# Shaping a nanobody against ubiquitin-related modifier 1

The target is ubiquitin-related modifier 1, a small ubiquitin-like protein, here from Pezizomycotina fungi. The site spans several of its strands, neighboring loop and helical residues, and its C-terminal tail.

Target sequence: MTTETLNIMVEFTGGLEMLFSDQRNHKLTIPQTDSKGDPVTVGWLVNYLCEEIMQDSRKDMFILDDHVRPGILVLINDADWELEGEASYVLQPNDNILFVSTLHGG

Starting nanobody: QVQLQESGGGLVQPGGSLRLSCAASGLIDNPLIMSWYRQAPGKERELVATTLFRSDEQQYADSVKGRFTISRDNAKNTVSLQMNSLKPEDTAVYYCNLLRRERGRLQEYWGQGTQVTVSS

Modelled complex:
């Protein structure tokens, strides 16, 4: 088993950046596997962002029941995540994950 | 640079219809997401409808579901918002928003807005 890390880019727009220090772009170094030894996925990343990166107490604007909140669009390398397996997509080195809120706030 | 031009706003009676259009000028590119937002006087800007260019997905605010339809005309590089069964609460300035990526960089563009007024 390798214990390597991944470098990915996470981007926020549509107002979500306010939950993350008003920073749109986050270059992250994350583990390749989770605590159970499974490959990290977009679903894992959503919870990681809430627990480790978010600087705002309003977690319910981003996550609901361990899933990205309805009304947030997720693009994996600029493709709608629905085409890539949604939360089950296994993260790859140099992936770009973009979160866009469809809530107001522009 | 890309510039967005909205059109189709105006004055209409409750129950009426309008069709807004948003045309992108300048660099022709593969956009990621195009959205309509609106802002009523004294209120915050809110999302109305969104279309994803690399899928057939559209999303709508709950307040407009079933009444508004977002559509694309890729041949003319335009996005439209068909607004039916209009209500006074739909009165606002409507803004087009384009999100695209060029050479790795995420770029966001806004139009200047078009006024929609629903009044009896």
């Amino acid at each position: 088993m390798t214990t390597e890390t991944l470098n990915i880019m996470v981007e926020f727009t549509g107002g979500l950046e306010m939950l993350f220090s008003d920073q749109r772009n986050h270059k992250l170094t994350i583990p390749q596997t989770d605590s159970k030894g499974d490959p990290v996925t977009v679903g894992w990343l959503v919870n990681y962002l809430c627990e480790e990166i978010m600087q705002d107490s309003r977690k319910d604007m981003f996550i609901l029941d361990d899933h990205v909140r309805p009304g947030i669009l997720v693009l994996i390398n600029d493709a709608d995540w629905e085409l890539e397996g949604e939360a089950s997509y296994v993260l790859q080195p140099n992936d770009n994950i973009l979160f866009v809120s469809t809530l107001h706030g522009g | 640079q890309v510039q967005l031009q909205e059109s189709g706003g105006g004055l209409v009676q409750p129950g009426g219809s309008l069709r807004l259009s948003c045309a992108a000028s300048g660099l022709i590119d593969n956009p990621l997401i195009m959205s309509w937002y609106r802002q009523a006087p004294g209120k915050e800007r809110e999302l109305v409808a969104t279309t994803l260019f690399r899928s057939d997905e559209q999303q709508y605010a709950d307040s407009v579901k079933g009444r508004f339809t977002i559509s694309r005309d890729n041949a003319k590089n335009t996005v439209s918002l068909q607004m039916n069964s209009l209500k006074p609460e739909d009165t606002a300035v409507y803004y087009c928003n384009l999100l695209r990526r060029e050479r790795g960089r995420l770029q966001e563009y806004w139009g200047q807005g078009t006024q929609v007024t629903v009044s009896s």

Every structure and binding effect here is computed, and however reasonable they look, none has been measured. Residues are numbered sequentially along each chain, not by an antibody scheme. Each mutant is built on and compared with the running best, initially the starting nanobody.

## 1. L32E

Q: What does L32E do in CDR1?

A: It is predicted to be very harmful. Binder Leu32 rests against target Leu75 and Asp78, whereas the mutant has no reliable modelled pose. Glutamate probably suits neither the oily leucine nor the negative aspartate.

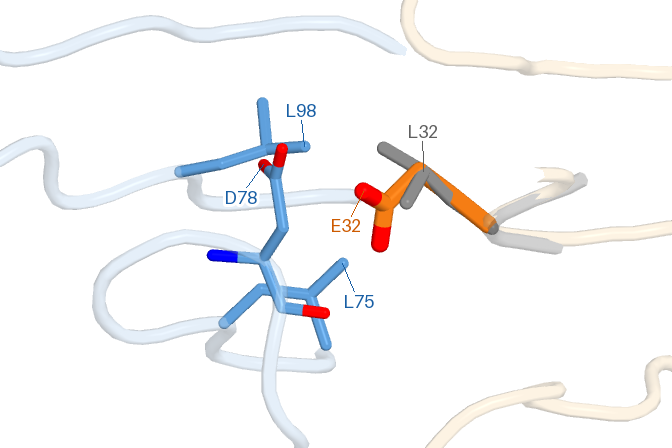
L32E laid onto the earlier pose, with the old side chain gray, the new one orange, and target Leu75, Asp78 and Leu98 blue. Each close-up shows one of several predicted models, with close polar atoms joined by dashes; only those that persist from model to model count as bonds in the text.

## 2. R101Y/L106F

Q: How do the aromatic rings of R101Y/L106F fare in CDR3?

A: The prediction is strongly harmful. Binder Arg101 forms salt bridges with target Glu11 and Asp78 and hydrogen-bonds to Asn96, while binder Leu106 touches target Glu11 and Leu98. The mutant sits differently, with its Tyr101 at target Leu73 and Asp80 and its Phe106 against target Leu75, Leu98 and Val100. These contacts apparently cannot replace the originals.

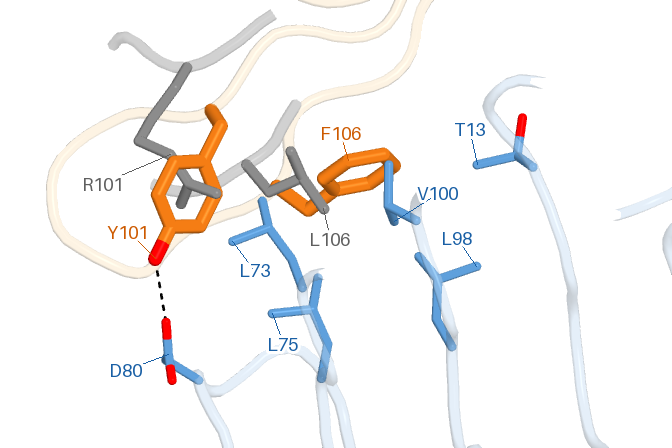
R101Y/L106F near target Thr13, Leu73, Leu75, Asp80, Leu98 and Val100, with the old binder laid onto the new pose.

## 3. Q59F/L106H

Q: What about Q59F/L106H?

A: This pair is predicted to be harmful. Binder position 59 touches target Leu73 either way, and binder His106 adds hydrogen bonds to target Glu11 and Asp78. However, the pose shifts and binder Leu52 and Ser55 lose target Asp80, which may outweigh the gains.

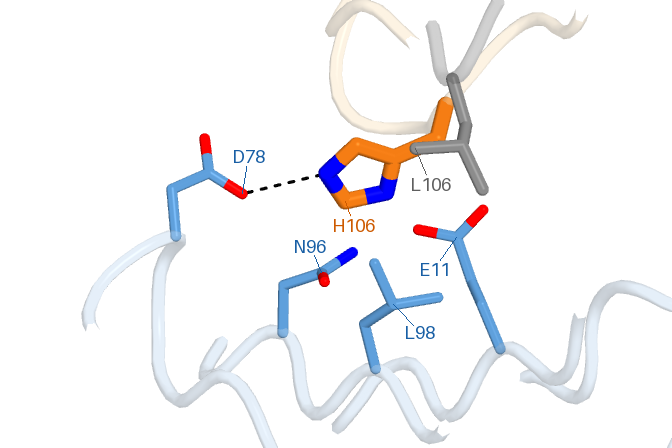
L106H beside target Glu11, Asp78, Asn96 and Leu98.

## 4. I33T/E108L

Q: What follows from I33T/E108L?

A: A very harmful effect is predicted. Binder Ile33 nestles against target Leu73, Leu75 and Val100, and binder Glu108 pairs with target Arg24. The mutant cannot be placed with confidence; the loss of either hydrophobic bulk or charge could be responsible.

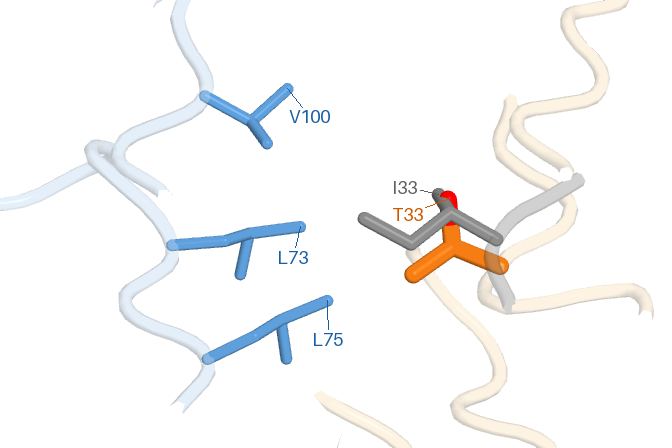
I33T with target Leu73, Leu75 and Val100.

## 5. L32V

Q: How does the smaller side chain of L32V do?

A: It is predicted to be harmless, but brings no gain and is not kept. Binder Val32 retains target Asp78 and gives up Leu75, while CDR2 contacts rearrange. A shorter nonpolar residue seems sufficient here.

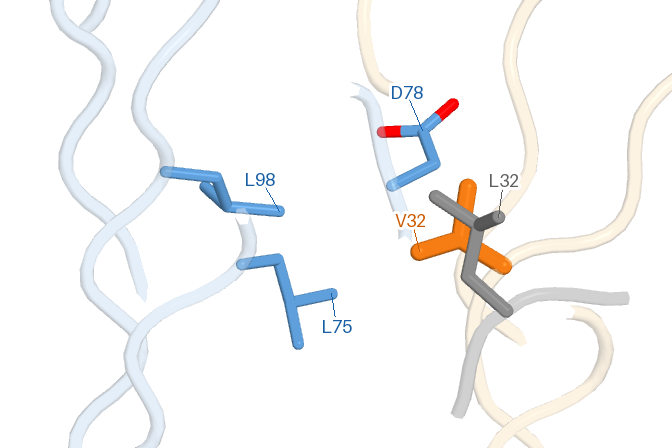
L32V near target Leu75, Asp78 and Leu98.

## 6. R101G

Q: What happens with R101G?

A: The mutation is predicted to be harmful. Binder Gly101 keeps none of arginine's contacts with target Glu11, Asp78 and Asn96, and the nanobody adopts another pose. This suggests that the arginine anchors CDR3.

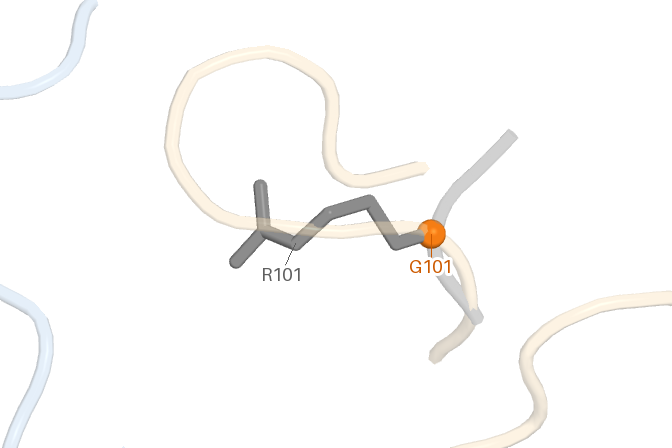
R101G, with the old binder laid onto the new pose and no target residue close enough to draw.

## 7. E57R

Q: What does the charge reversal E57R do in CDR2?

A: It is predicted to be helpful and becomes the running best. Binder Glu57 sits near the like charges of target Asp80 and Glu82, whereas Arg57 forms salt bridges with them. Turning repulsion into attraction likely outweighs binder Arg54 losing touch with target Asp78.

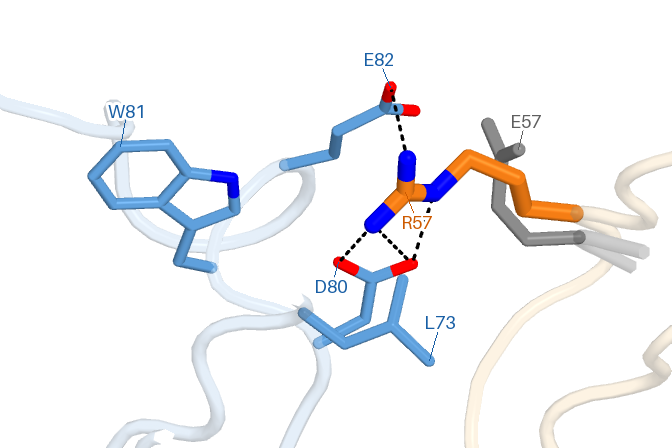
E57R beside target Leu73, Asp80, Trp81 and Glu82.

## 8. R105P

Q: Does R105P matter in CDR3?

A: Yes, it is predicted to be harmful. Neither residue contacts the target steadily, so there is no direct explanation. Proline may alter the loop: elsewhere, binder Ile33 loses target Leu73 and binder Ser55 loses target Leu83, although binder Glu108 picks up target Arg24.

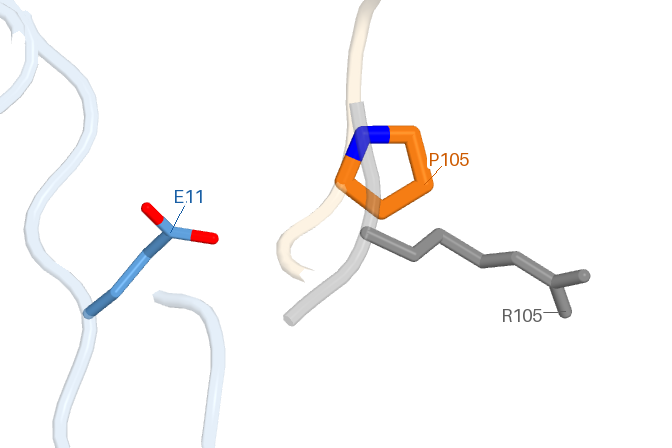
R105P with target Glu11.

## 9. R57P

Q: How does proline do in CDR2, as R57P?

A: The computed effect is harmful. Binder Pro57 only grazes target Leu73 and Asp80, and arginine's salt bridges disappear. The pose also shifts, separating binder Ile33 from target Leu73 and Val100. Lost charge and a constrained backbone could both contribute.

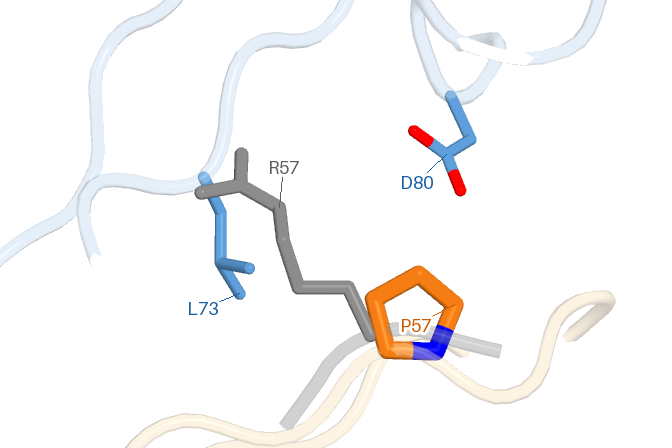
R57P near target Leu73 and Asp80, with the old binder laid onto the new pose.

## 10. R101K

Q: What if R101K swaps one positive residue for another?

A: The swap is predicted to be harmful. Binder Lys101 makes the same kinds of contact with target Glu11, Asp78 and Asn96, leaving the result unexplained. Arginine's broad, flat tip may simply fit these partners better.

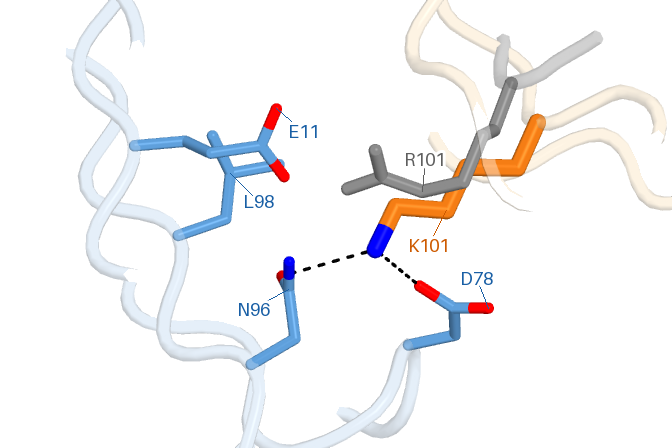
R101K among target Glu11, Asp78, Asn96 and Leu98.

## 11. S55V/R57N

Q: What comes of S55V/R57N?

A: Together they are predicted to be harmful. Binder Val55 still touches target Asp80 and Leu83 but lacks serine's hydrogen bond to Asp80. Binder Asn57 hydrogen-bonds to that aspartate in place of arginine's salt bridges. Either mutation may weaken the match to this acidic patch.

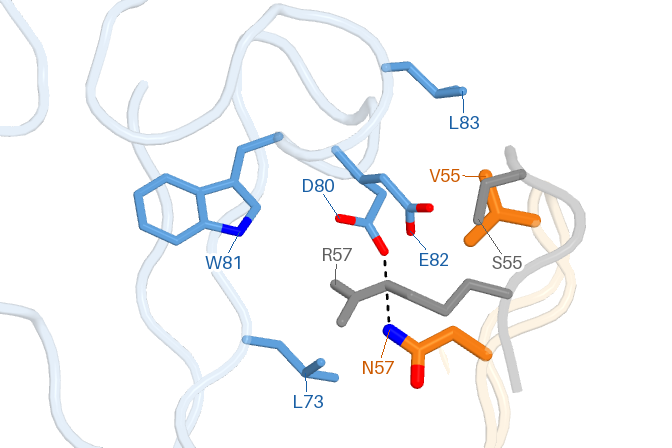
S55V/R57N with target Leu73, Asp80, Trp81, Glu82 and Leu83.

## 12. L52I/R100Q

Q: How does L52I/R100Q compare?

A: The pair is predicted to be helpful, and both join E57R in the running best. Binder Ile52 keeps target Leu73 and Asp80 and also reaches Leu75. Binder Arg54 gains contact with target Ala79 and a backbone hydrogen bond to Asp80, while binder Trp110 meets target Gly105.

Binder position 100 has no lasting target contact before or after. Better packing at 52 is a plausible explanation, but neither mutation is tested alone.

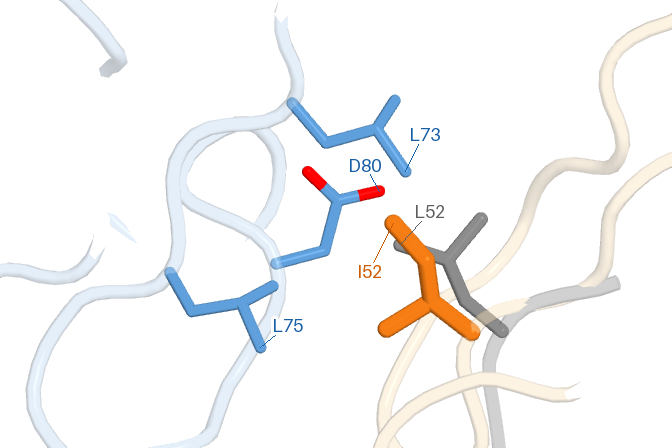
L52I against target Leu73, Leu75 and Asp80.

## 13. L32D/R101G

Q: What is the effect of L32D/R101G?

A: It is predicted to be severely harmful, and no dependable pose emerges. In the earlier pose, binder Asp32 would put a negative charge beside target Leu75 and Asp78, while binder Gly101 would forfeit the salt bridges to target Glu11 and Asp78. Both probably hurt.

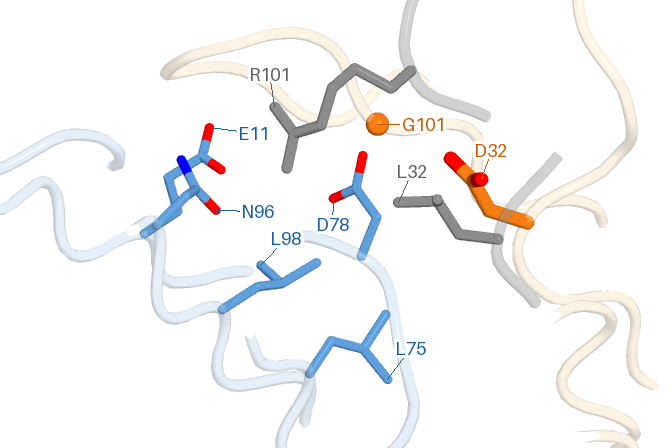
L32D/R101G laid onto the earlier pose near target Glu11, Leu75, Asp78, Asn96 and Leu98.

## 14. I52V/D56T

Q: Where does I52V/D56T lead?

A: The prediction is harmless, with about the same result, so the running best stays. Binder Val52 only brushes target Leu73, Leu75 and Asp80. Binder position 56 trades contact with target Leu83 for hydrogen bonding to Glu82, which binder Ser55 also reaches. Polar gains may offset looser packing.

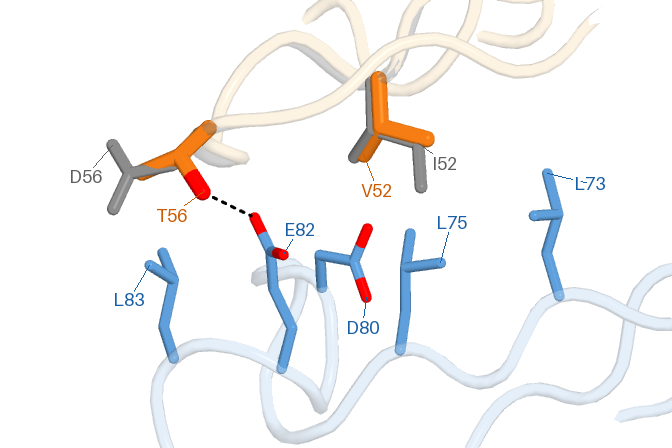
I52V/D56T with target Leu73, Leu75, Asp80, Glu82 and Leu83.

## 15. L32T

Q: What does L32T bring?

A: This mutation is predicted to be very harmful. Binder Thr32 scarcely reaches target Leu75 and Asp78, and binder Asn30, Arg101 and Leu106 lose contacts with target Asp78, Asn96 and Glu11, respectively. Similarly sized valine is tolerated in the starting nanobody, so polarity is the likelier problem.

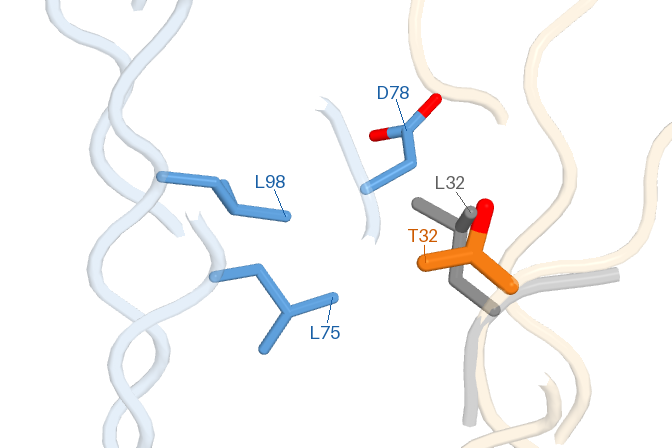
L32T near target Leu75, Asp78 and Leu98.

## 16. T50I/L106I

Q: How do the isoleucines of T50I/L106I fare?

A: They are predicted to be harmful in combination. Binder Ile50 presses against target Leu73 and Thr102, where threonine only skims Leu73. Binder Ile106 keeps target Leu98 but loses Glu11. That loss may matter, though the mutations' effects cannot be separated.

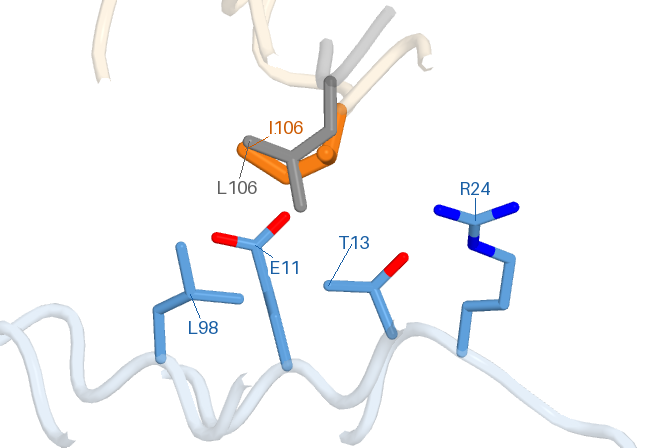
L106I with target Glu11, Thr13, Arg24 and Leu98.

## What this target wants

The overall best is mutant 12, carrying L52I/E57R/R100Q. It is predicted to be far better than the start, with a confidently modelled interface.

Final nanobody: QVQLQESGGGLVQPGGSLRLSCAASGLIDNPLIMSWYRQAPGKERELVATTIFRSDRQQYADSVKGRFTISRDNAKNTVSLQMNSLKPEDTAVYYCNLLQRERGRLQEYWGQGTQVTVSS

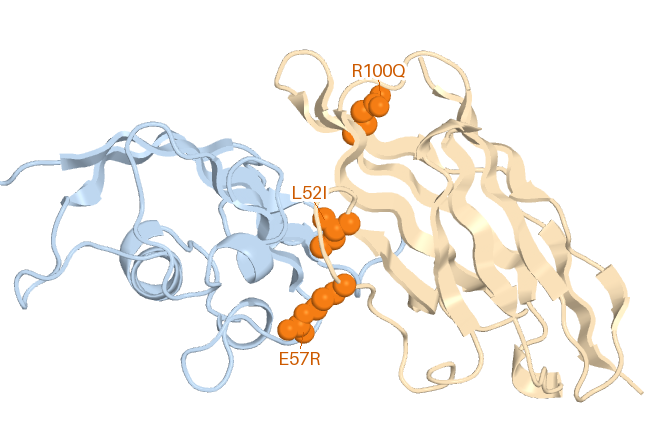
The final complex, with the target pale blue, the binder pale orange and the side chains of L52I/E57R/R100Q as orange spheres.

The predictions favor a nonpolar center, with binder Leu32, Ile33 and Ile52 together covering target Leu73, Leu75 and Val100. Binder Leu106 lies on target Leu98 and Glu11, and framework Tyr37, Leu47 and Trp110 meet the target's tail.

Around that center, they favor positive charges and hydrogen-bond donors facing the target's acids: binder Arg101 at target Glu11 and Asp78, and binder Ser55 and Arg57 at the target's Asp80 and Glu82 patch.

On the binder, the predictions tolerate valine at 32 but disfavor polar or acidic residues there, glutamate at 57, proline at 57 or 105, and even lysine in place of Arg101. Replacing Ile33, Ser55 or Leu106 also looks risky, though that evidence comes only from paired mutations.